The surface this binder covers, on a DUF2384 domain-containing protein, is mostly helical, with a stretch of loop alongside. It mixes greasy side chains with charged ones and exposed backbone. The binder is a nanobody, and residues are numbered sequentially along each chain.

Target: MLLMMQFDELGYLRSRVEARCASLGIGEERTDAMLDAGFGTSAKATETRLRIVDEMLMLVTDVFGVGRGADWLRHHGETFGGATPLDLATGGLSGVRRVRDHLRILHDVLAD

Starting design: EVQLVESGGGLVQAGGSLRLSCVASGITDSIWFMAWYRQPPGNERDWVATIINGRISYADSVKGRFTVSRDNAKNTLYLQMNSLEPEDTATYYCWDEFDGIWGQGTLVTVSS

Here is the predicted structure of the unmutated complex.
């Protein structure tokens, strides 16, 4: 029962992430790369990454809106040393954390 | 490509006022996703103000003294600085948050 409830919660969270990715025009391959479906990953590590990705996607739309957020994810600039936010988010946990942390700063500034 | 050019800096006595301009050129709506930063001599860049989608926020040190405004027809962002203090001495930069691009800066010197 508890194990099935945990899978159901991760399943709902993963489905939400996939839907947000689709709305931002992020293809299935890049979505899978962000979620680190790699061999041997623990359930806790998978959940942690999934929650960070979920937060990042929510912040993209909150700060920039869906249309401009999709464009921002693909834009080269000095913010990430010439890398796009989407490339960082698909490159590993540290990359998605950098993008999420940047967006948190913007969100917090604008909440004031 | 987007370019940002600041102007309006100069020497002013404490208690005085200056109005800085940041003209955005190129194919951009970037005036809606901007910030002002400043770099005091020998120090790191400090955040001053942000405007994103009509939401404006200010650093505590400038609240009530500095005001951001924009002229959409001229693609220009303004920083009105009143009640200037010697610690406001800095090179002021506009930052395009969406494109990740800095202007070249304009020097403000406030004498006591």
């Amino acid at each position: 029962m508890l194990l099935m409830m945990q899978f159901d919660e991760l399943g709902y969270l993963r489905s939400r992430v996939e839907a947000r990715c689709a709305s931002l025009g992020i293809g299935e391959e890049r979505t899978d790369a962000m979620l680190d479906a790699g061999f041997g990953t623990s359930a806790k590590a998978t959940e942690t990454r999934l929650r960070i990705v979920d937060e990042m996607l929510m912040l993209v739309t909150d700060v920039f809106g869906v249309g401009r957020g999709a464009d921002w994810l693909r834009h080269h600039g000095e913010t990430f040393g010439g890398a796009t936010p989407l490339d960082l988010a698909t490159g590993g946990l540290s990359g998605v954390r950098r993008v999420r942390d940047h967006l948190r700063i913007l969100h917090d500034v604008l909440a004031d | 490509e987007v370019q940002l050019v600041e102007s309006g800096g100069g020497l002013v006595q404490a208690g005085g006022s200056l109005r800085l301009s940041c003209v955005a050129s190129g194919i951009t709506d970037s005036i809606w996703f901007m910030a002002w930063y400043r770099q005091p001599p020998g120090n790191e860049r400090d955040w001053v103000a942000t405007i994103i989608n009509g939401r404006i926020s200010y650093a505590d040190s400038v609240k009530g003294r500095f005001t951001v405004s924009r002229d959409n027809a001229k693609n220009t962002l303004y920083l009105q600085m009143n009640s200037l203090e010697p610690e406001d001495t800095a090179t002021y930069y506009c930052w395009d948050e969406f494109d990740g691009i800095w202007g070249q800066g304009t020097l403000v010197t406030v004498s006591s």

At the outset, the binder's CDR1 meets target F64 and R68, its CDR2 lies over target V109 and L110, and its CDR3 reaches from target F64, W72 and L106 to the loop around E78. The structures and the effect of every substitution come from computational prediction, and none is measured.

Would you classify the F33W, R55W variant as affinity-enhancing, affinity-reducing or neutral?

Result: Strongly affinity-reducing, by prediction. In the starting design, binder F33 rests against target F64 and R68, while binder R55 touches target L110 and hydrogen-bonds to the D62 backbone. The variant cannot be placed reliably. Two tryptophans may be too bulky, though neither can be singled out.

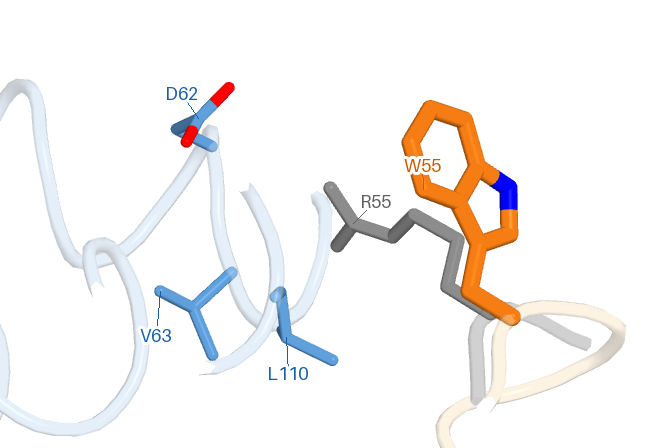
R55W is laid onto the earlier design's pose near target D62, V63 and L110, with the old side chain gray, the new one orange and target residues blue. Throughout, dashed lines are the polar contacts of just the one model drawn; a bond that most other predictions lack is treated as absent in the text.

Do D29G and G100L leave the nanobody binding better or worse than the starting design?

Result: Far worse, as modelled. Binder D29 only grazes target R68, but binder G100 shares a backbone-to-backbone hydrogen bond with target E78. With both replaced, no dependable binding arrangement emerges, perhaps because leucine obstructs that close approach.

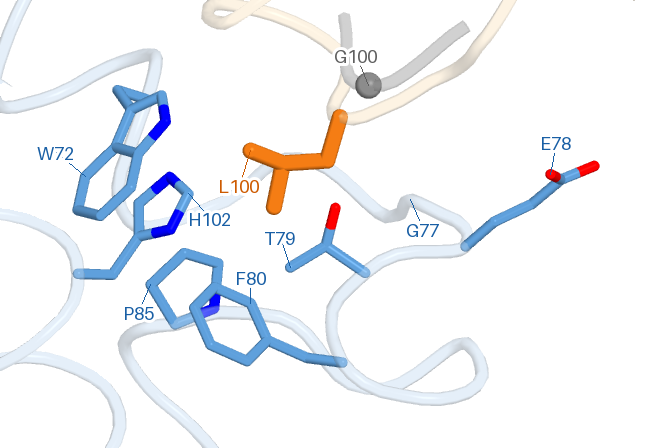
G100L is shown with target W72, G77, E78 and T79.

How would you describe the impact of G100N alone?

Result: Very negative, the prediction says. Even a modest polar side chain leaves the binder without a convincing position. Glycine's small size or backbone freedom probably allows the pairing with target E78.

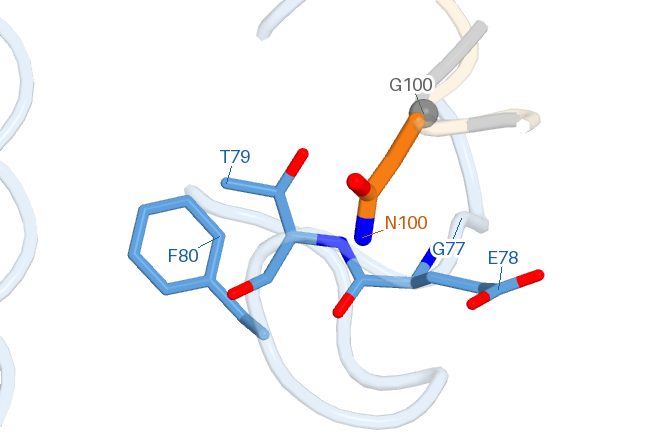
G100N is laid onto the earlier design's pose beside target G77, E78, T79 and F80.

How would you rate F33I as a modification to binding?

Result: Predicted to be very harmful. The ring that lies against target F64 and R68 gives way to a branched side chain, and the complex becomes uncertain. Both residues are hydrophobic, so shape appears to matter here.

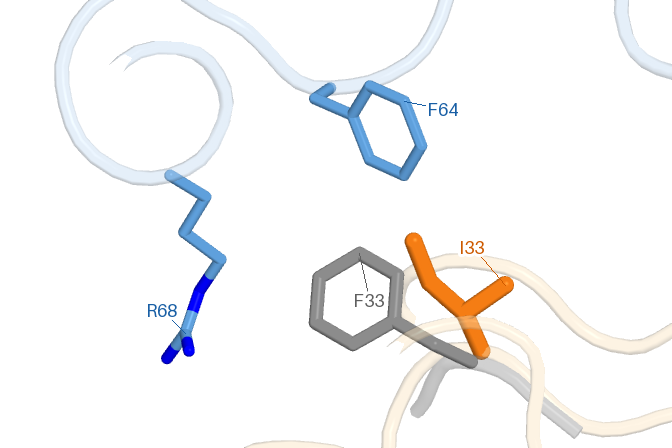
F33I is shown beside target F64 and R68.

Is the N53R, R55K variant affinity-enhancing, affinity-reducing or neutral?

Result: Strongly affinity-enhancing in the prediction, making it the best design so far. Binder N53 hardly reaches target V63 and F64, whereas the longer R53 hydrogen-bonds to the target D62 backbone, as binder R55 did. K55 stays against target L110 and bonds to its backbone. Binder I52 gains target L106 and V109, although V109 loses its contact with binder W47 and its hydrogen bond to binder S57. Long hydrogen-bond donors plausibly suit these backbone carbonyls, but the credit belongs to the pair, and both carry forward.

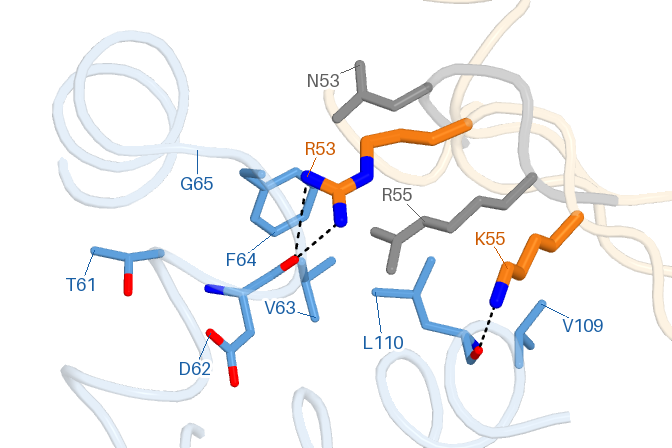
N53R and R55K are shown with target D62, V63, V109 and L110.

Does S57K leave binding better or worse than in the best design so far?

Result: Better, by prediction, and it is kept. Lysine, like serine, rests on target V109, and binder K55 now touches V109 too. Lysine's long hydrocarbon stem may cover the valine more fully, and its charge may suit nearby target D108.

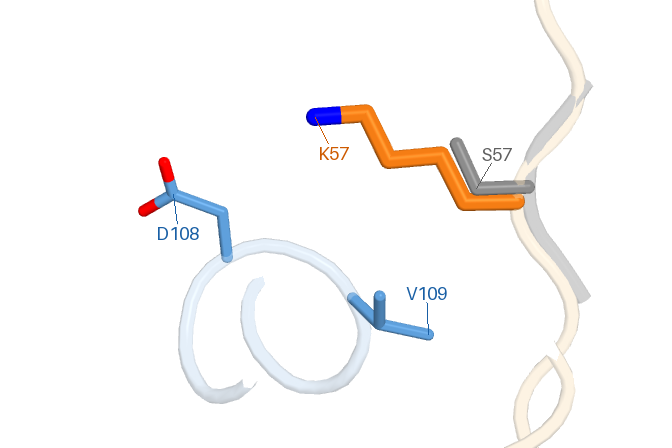
S57K is shown beside target D108 and V109.

What impact would you expect from T50N with K55D?

Result: A large negative one, as computed. Binder position 50 still meets target V109, and D55 keeps target V109 and L110 while adding contact and a backbone hydrogen bond with A111. The contacts therefore do not explain the loss. One possibility is that aspartate is unwelcome near acidic target D112.

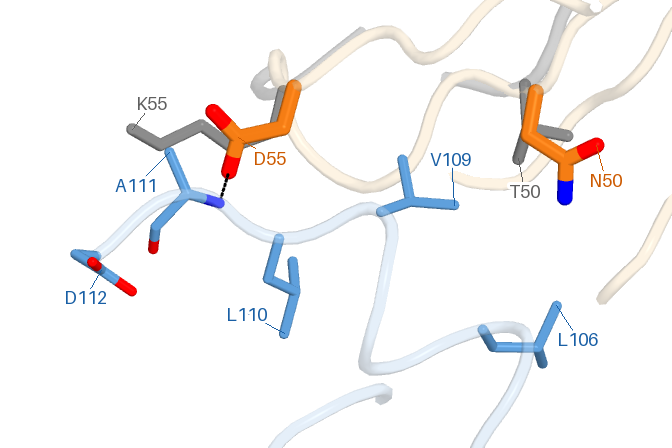
K55D and T50N are shown with target V109, L110, A111 and D112.

How would you rate F33S together with R53I?

Result: Very harmful to modelled binding. The variant removes both the ring against target F64 and the arginine against target L110, and finds no reliable placement. The result echoes F33I, but either substitution could contribute.

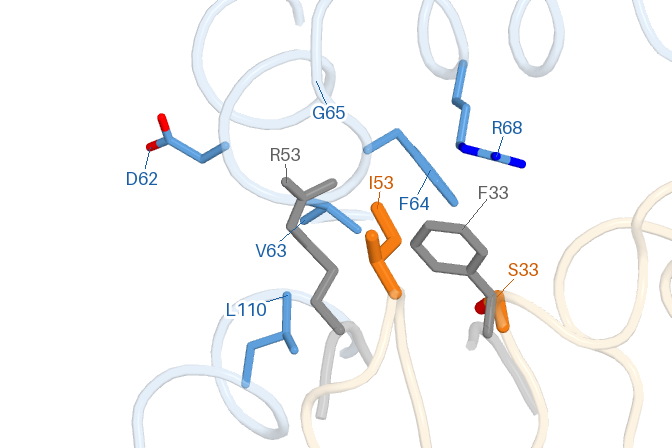
R53I and F33S are shown with target D62, F64, R68 and L110.

Would you class E97L as enhancing affinity, reducing it or neutral?

Result: Reducing predicted affinity, by a lot. Binder E97 lies against target L106 and hydrogen-bonds to target H102. Leucine keeps the greasy contact but cannot make the bond. Binder W95 also loses target E78 and T79, and gains at binder R53 and D99 do not compensate. This site seems to need the polar tip.

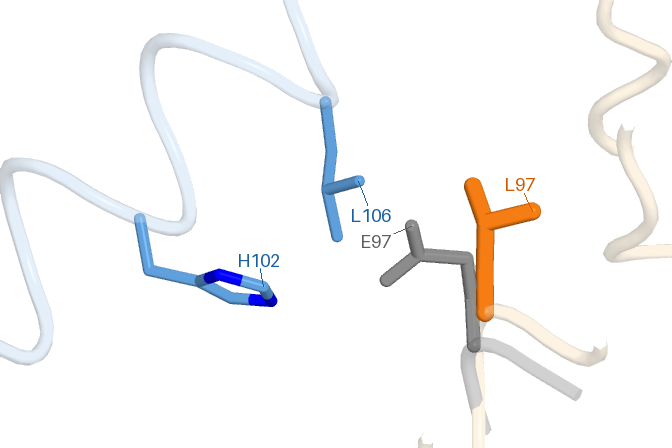
E97L is shown beside target H102 and L106.

Does I56V leave the nanobody holding the target better or worse?

Result: Neither; predicted binding looks about equal, and I56 stays. Both side chains merely brush target V109. The bond from binder E97 to target H102 disappears here without evident cost, so its loss alone may not explain E97L.

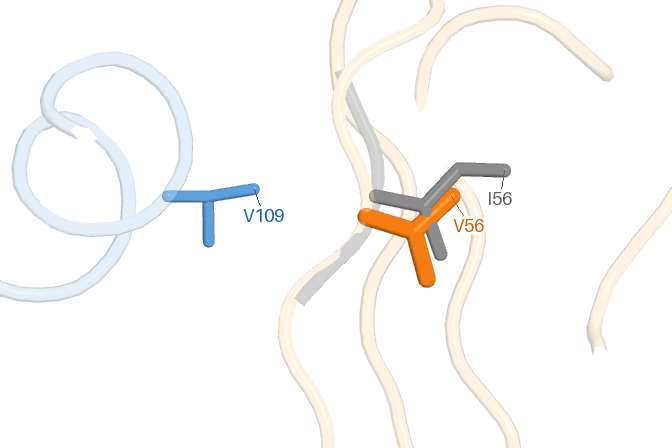
I56V is shown next to target V109.

How would you describe the effect of F33L?

Result: Negative, in the prediction. Leucine still meets target F64, but binder D29 loses the contact it now has with target R68, while binder R53 gains a bond to the target D62 backbone. A flat ring probably fits against F64 better than an aliphatic group does.

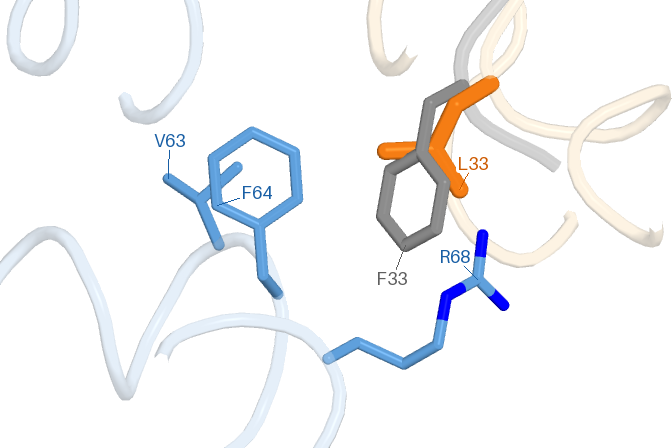
F33L is shown with target V63, F64 and R68.

What rating would you give I52L with R53G?

Result: Very harmful, as modelled. Binder L52 keeps isoleucine's partners, target L106, V109 and L110. G53, however, has no lasting contact to replace arginine's with target L110, and binder K55 slips off target V109. CDR2 seems to cover this patch less completely.

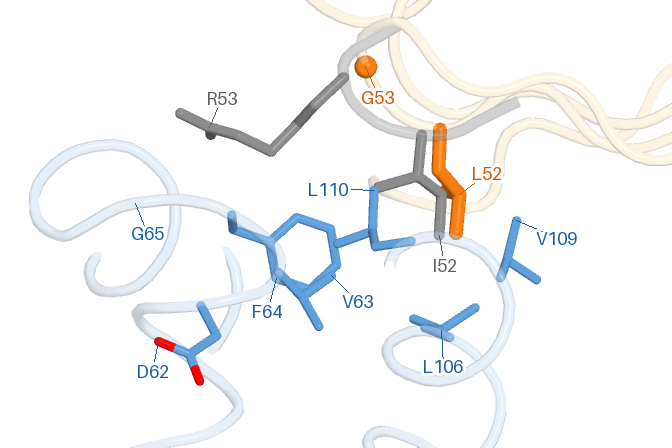
I52L and R53G are shown with target D62, L106, V109 and L110.

How would you classify K55R, which restores the original residue?

Result: Neutral for predicted affinity, so K55 stays. Arginine keeps target V109 and L110 and adds a hydrogen bond to the L110 backbone, while binder D29 loses target R68. Either long, positive side chain appears to serve.

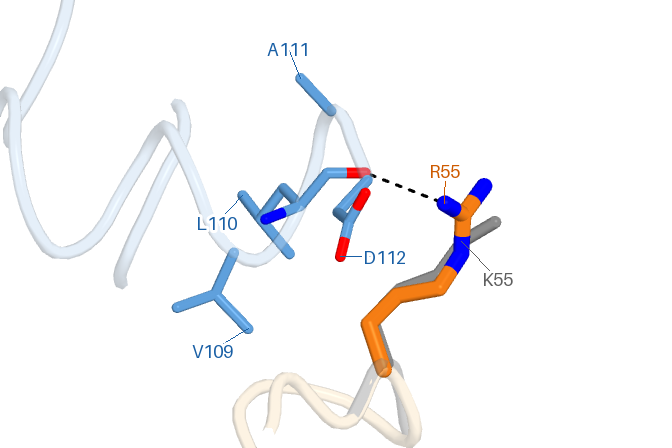
K55R is shown beside target V109, L110, A111 and D112.

With S30N and F33L together, does the nanobody bind the target better or worse than the best design so far?

Result: Worse, by prediction. Binder S30 scarcely reaches target R68, whereas N30 hydrogen-bonds to it, and binder R53 and W102 add bonds to target V63 and E78, respectively. Yet, as with F33L alone, L33 keeps target F64 while binder D29 loses R68. The extra hydrogen bonds apparently cannot make up for the ring.

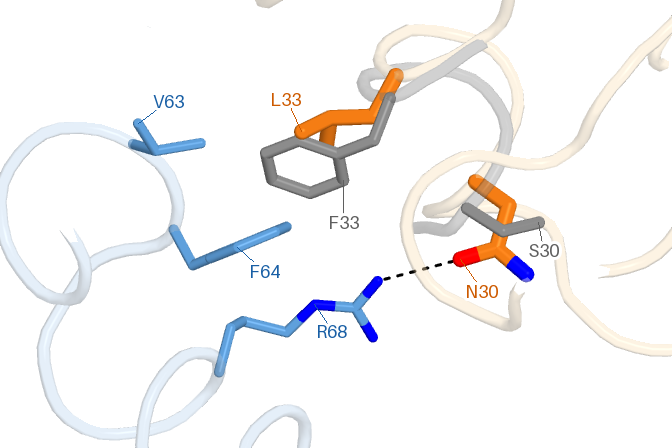
F33L and S30N are shown with target V63, F64 and R68.

What is the impact of I52T combined with G100F?

Result: Severely negative, as computed, with no trustworthy complex. Threonine puts a hydroxyl where isoleucine meets target L106, V109 and L110, and phenylalanine replaces the glycine paired with target E78. Either could hurt, and G100N has already suggested little tolerance at the latter site.

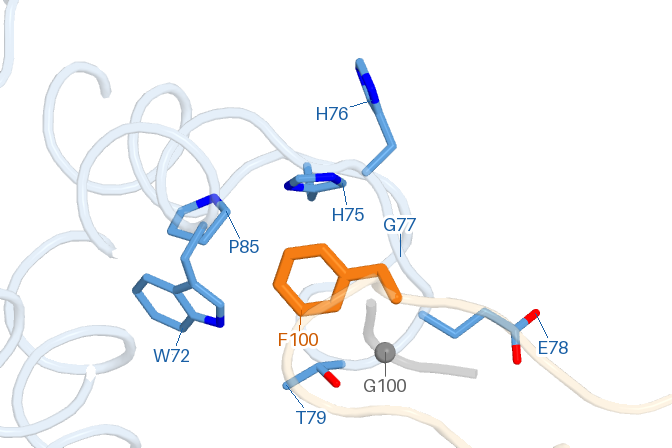
G100F is shown with target W72, H75, E78 and T79.

How would you rate K55G with E97R?

Result: Expected to be very harmful, and again the binder has no dependable position. Glycine removes the stem lying on target V109 and L110, while arginine brings greater length and the opposite charge to target H102 and L106. Their separate costs are unknown.

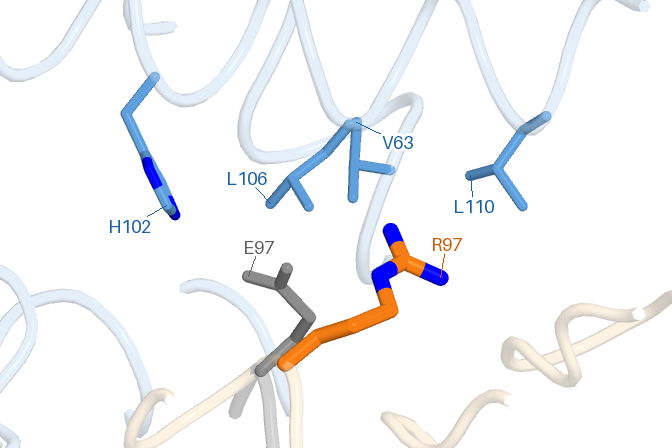
E97R is shown with target V63, H102, L106 and L110.

Is I52L on its own affinity-enhancing, affinity-reducing or neutral?

Result: Affinity-reducing, in the prediction. Leucine still touches target L106, V109 and L110, but binder K55 again loses V109, suggesting that the branching at position 52 affects how its neighbours sit. The loss is milder than with R53G included, which argues that binder R53 contributes.

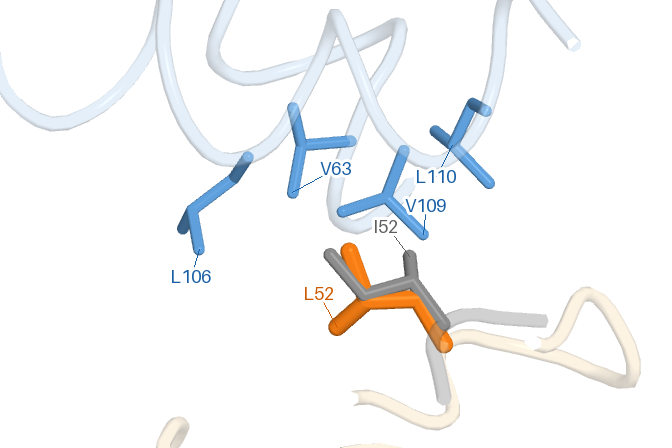
I52L is shown among target V63, L106, V109 and L110.

Do S30G and F98M leave binding better or worse than in the best design so far?

Result: Better, as modelled, and both are kept. Binder G30 gives up a marginal contact with target R68. M98 retains phenylalanine's contacts with target F64, R68, D71 and W72, but not H75. Binder D99 also leaves H75, and binder D29 no longer lies against R68. In exchange, binder E97 reaches target F64 and bonds through its backbone to target W72, and binder R53 bonds to the target V63 backbone. Flexible methionine may let CDR3 settle more closely, though neither substitution is tested alone.

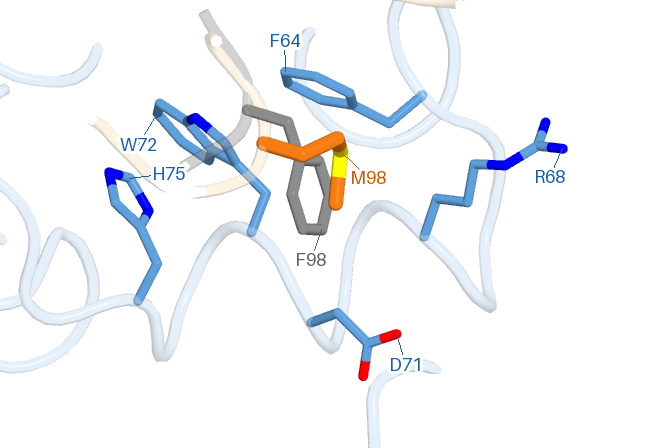
F98M is shown with target F64, R68, D71, W72 and H75.

How would you describe the impact of I52V with R53F?

Result: Negative, by prediction. The smaller V52 keeps target V109 and L110 but no longer reaches V63 or L106. F53 cannot donate arginine's hydrogen bonds to the target D62 and V63 backbone, and only skims target R68. Both lost reach and lost bonding may count.

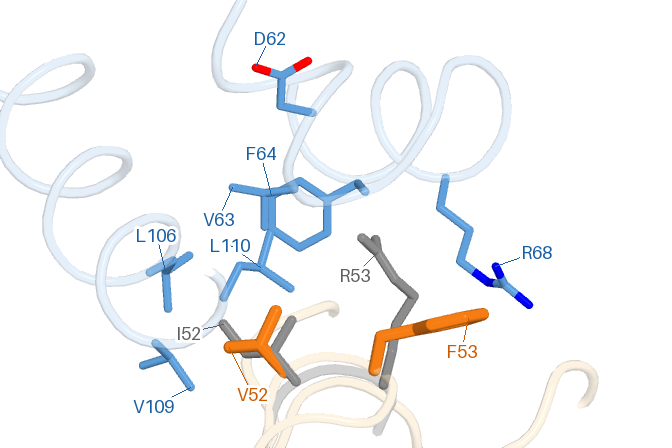
I52V and R53F are shown with target D62, V63, R68, L106 and L110.

The best design overall is the S30G, F98M variant, which also carries N53R, R55K and S57K. It is predicted to bind far better than the starting design, and its modelled interface is a confident one.

Final design: EVQLVESGGGLVQAGGSLRLSCVASGITDGIWFMAWYRQPPGNERDWVATIIRGKIKYADSVKGRFTVSRDNAKNTLYLQMNSLEPEDTATYYCWDEMDGIWGQGTLVTVSS

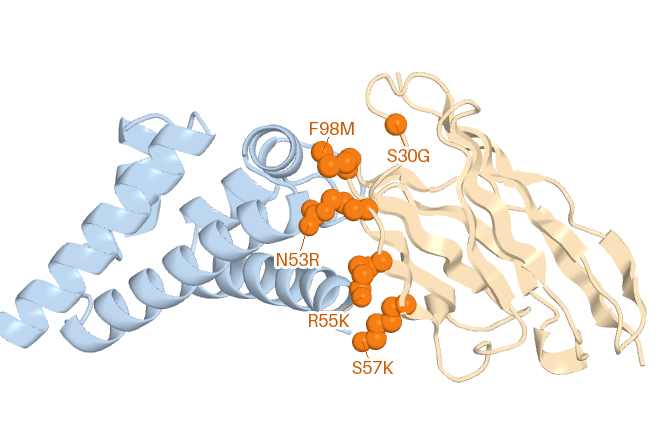
The final complex is shown with the target pale blue, the binder pale orange and the side chains that differ from the start as orange spheres.

What, then, does this target want from a binder? Over the hydrophobic patch of target V63, L106, V109 and L110, the predictions favor isoleucine at binder position 52, surrounded by long, positive side chains. Binder R53 bonds to the target D62 and V63 backbone, and binder K57 joins T50 on target V109. Lysine or arginine serves at position 55, where the final lysine forms a salt bridge with target D112.

Around target F64 and R68, they favor phenylalanine at binder position 33 and methionine at 98, the latter tested only with glycine at 30. In the rest of CDR3, they favor glutamate at 97, facing target W72 and H102, and glycine at 100, against the target E78 backbone.

They argue against giving binder position 100 a side chain, replacing the phenylalanine at 33, making 97 greasy or reshaping 52. Variants that remove the positive charge at 53 or 55 also fare poorly, though always with a second substitution present. On this surface, an added hydrogen bond does not by itself improve predicted binding, and shape and charge appear to matter at least as much.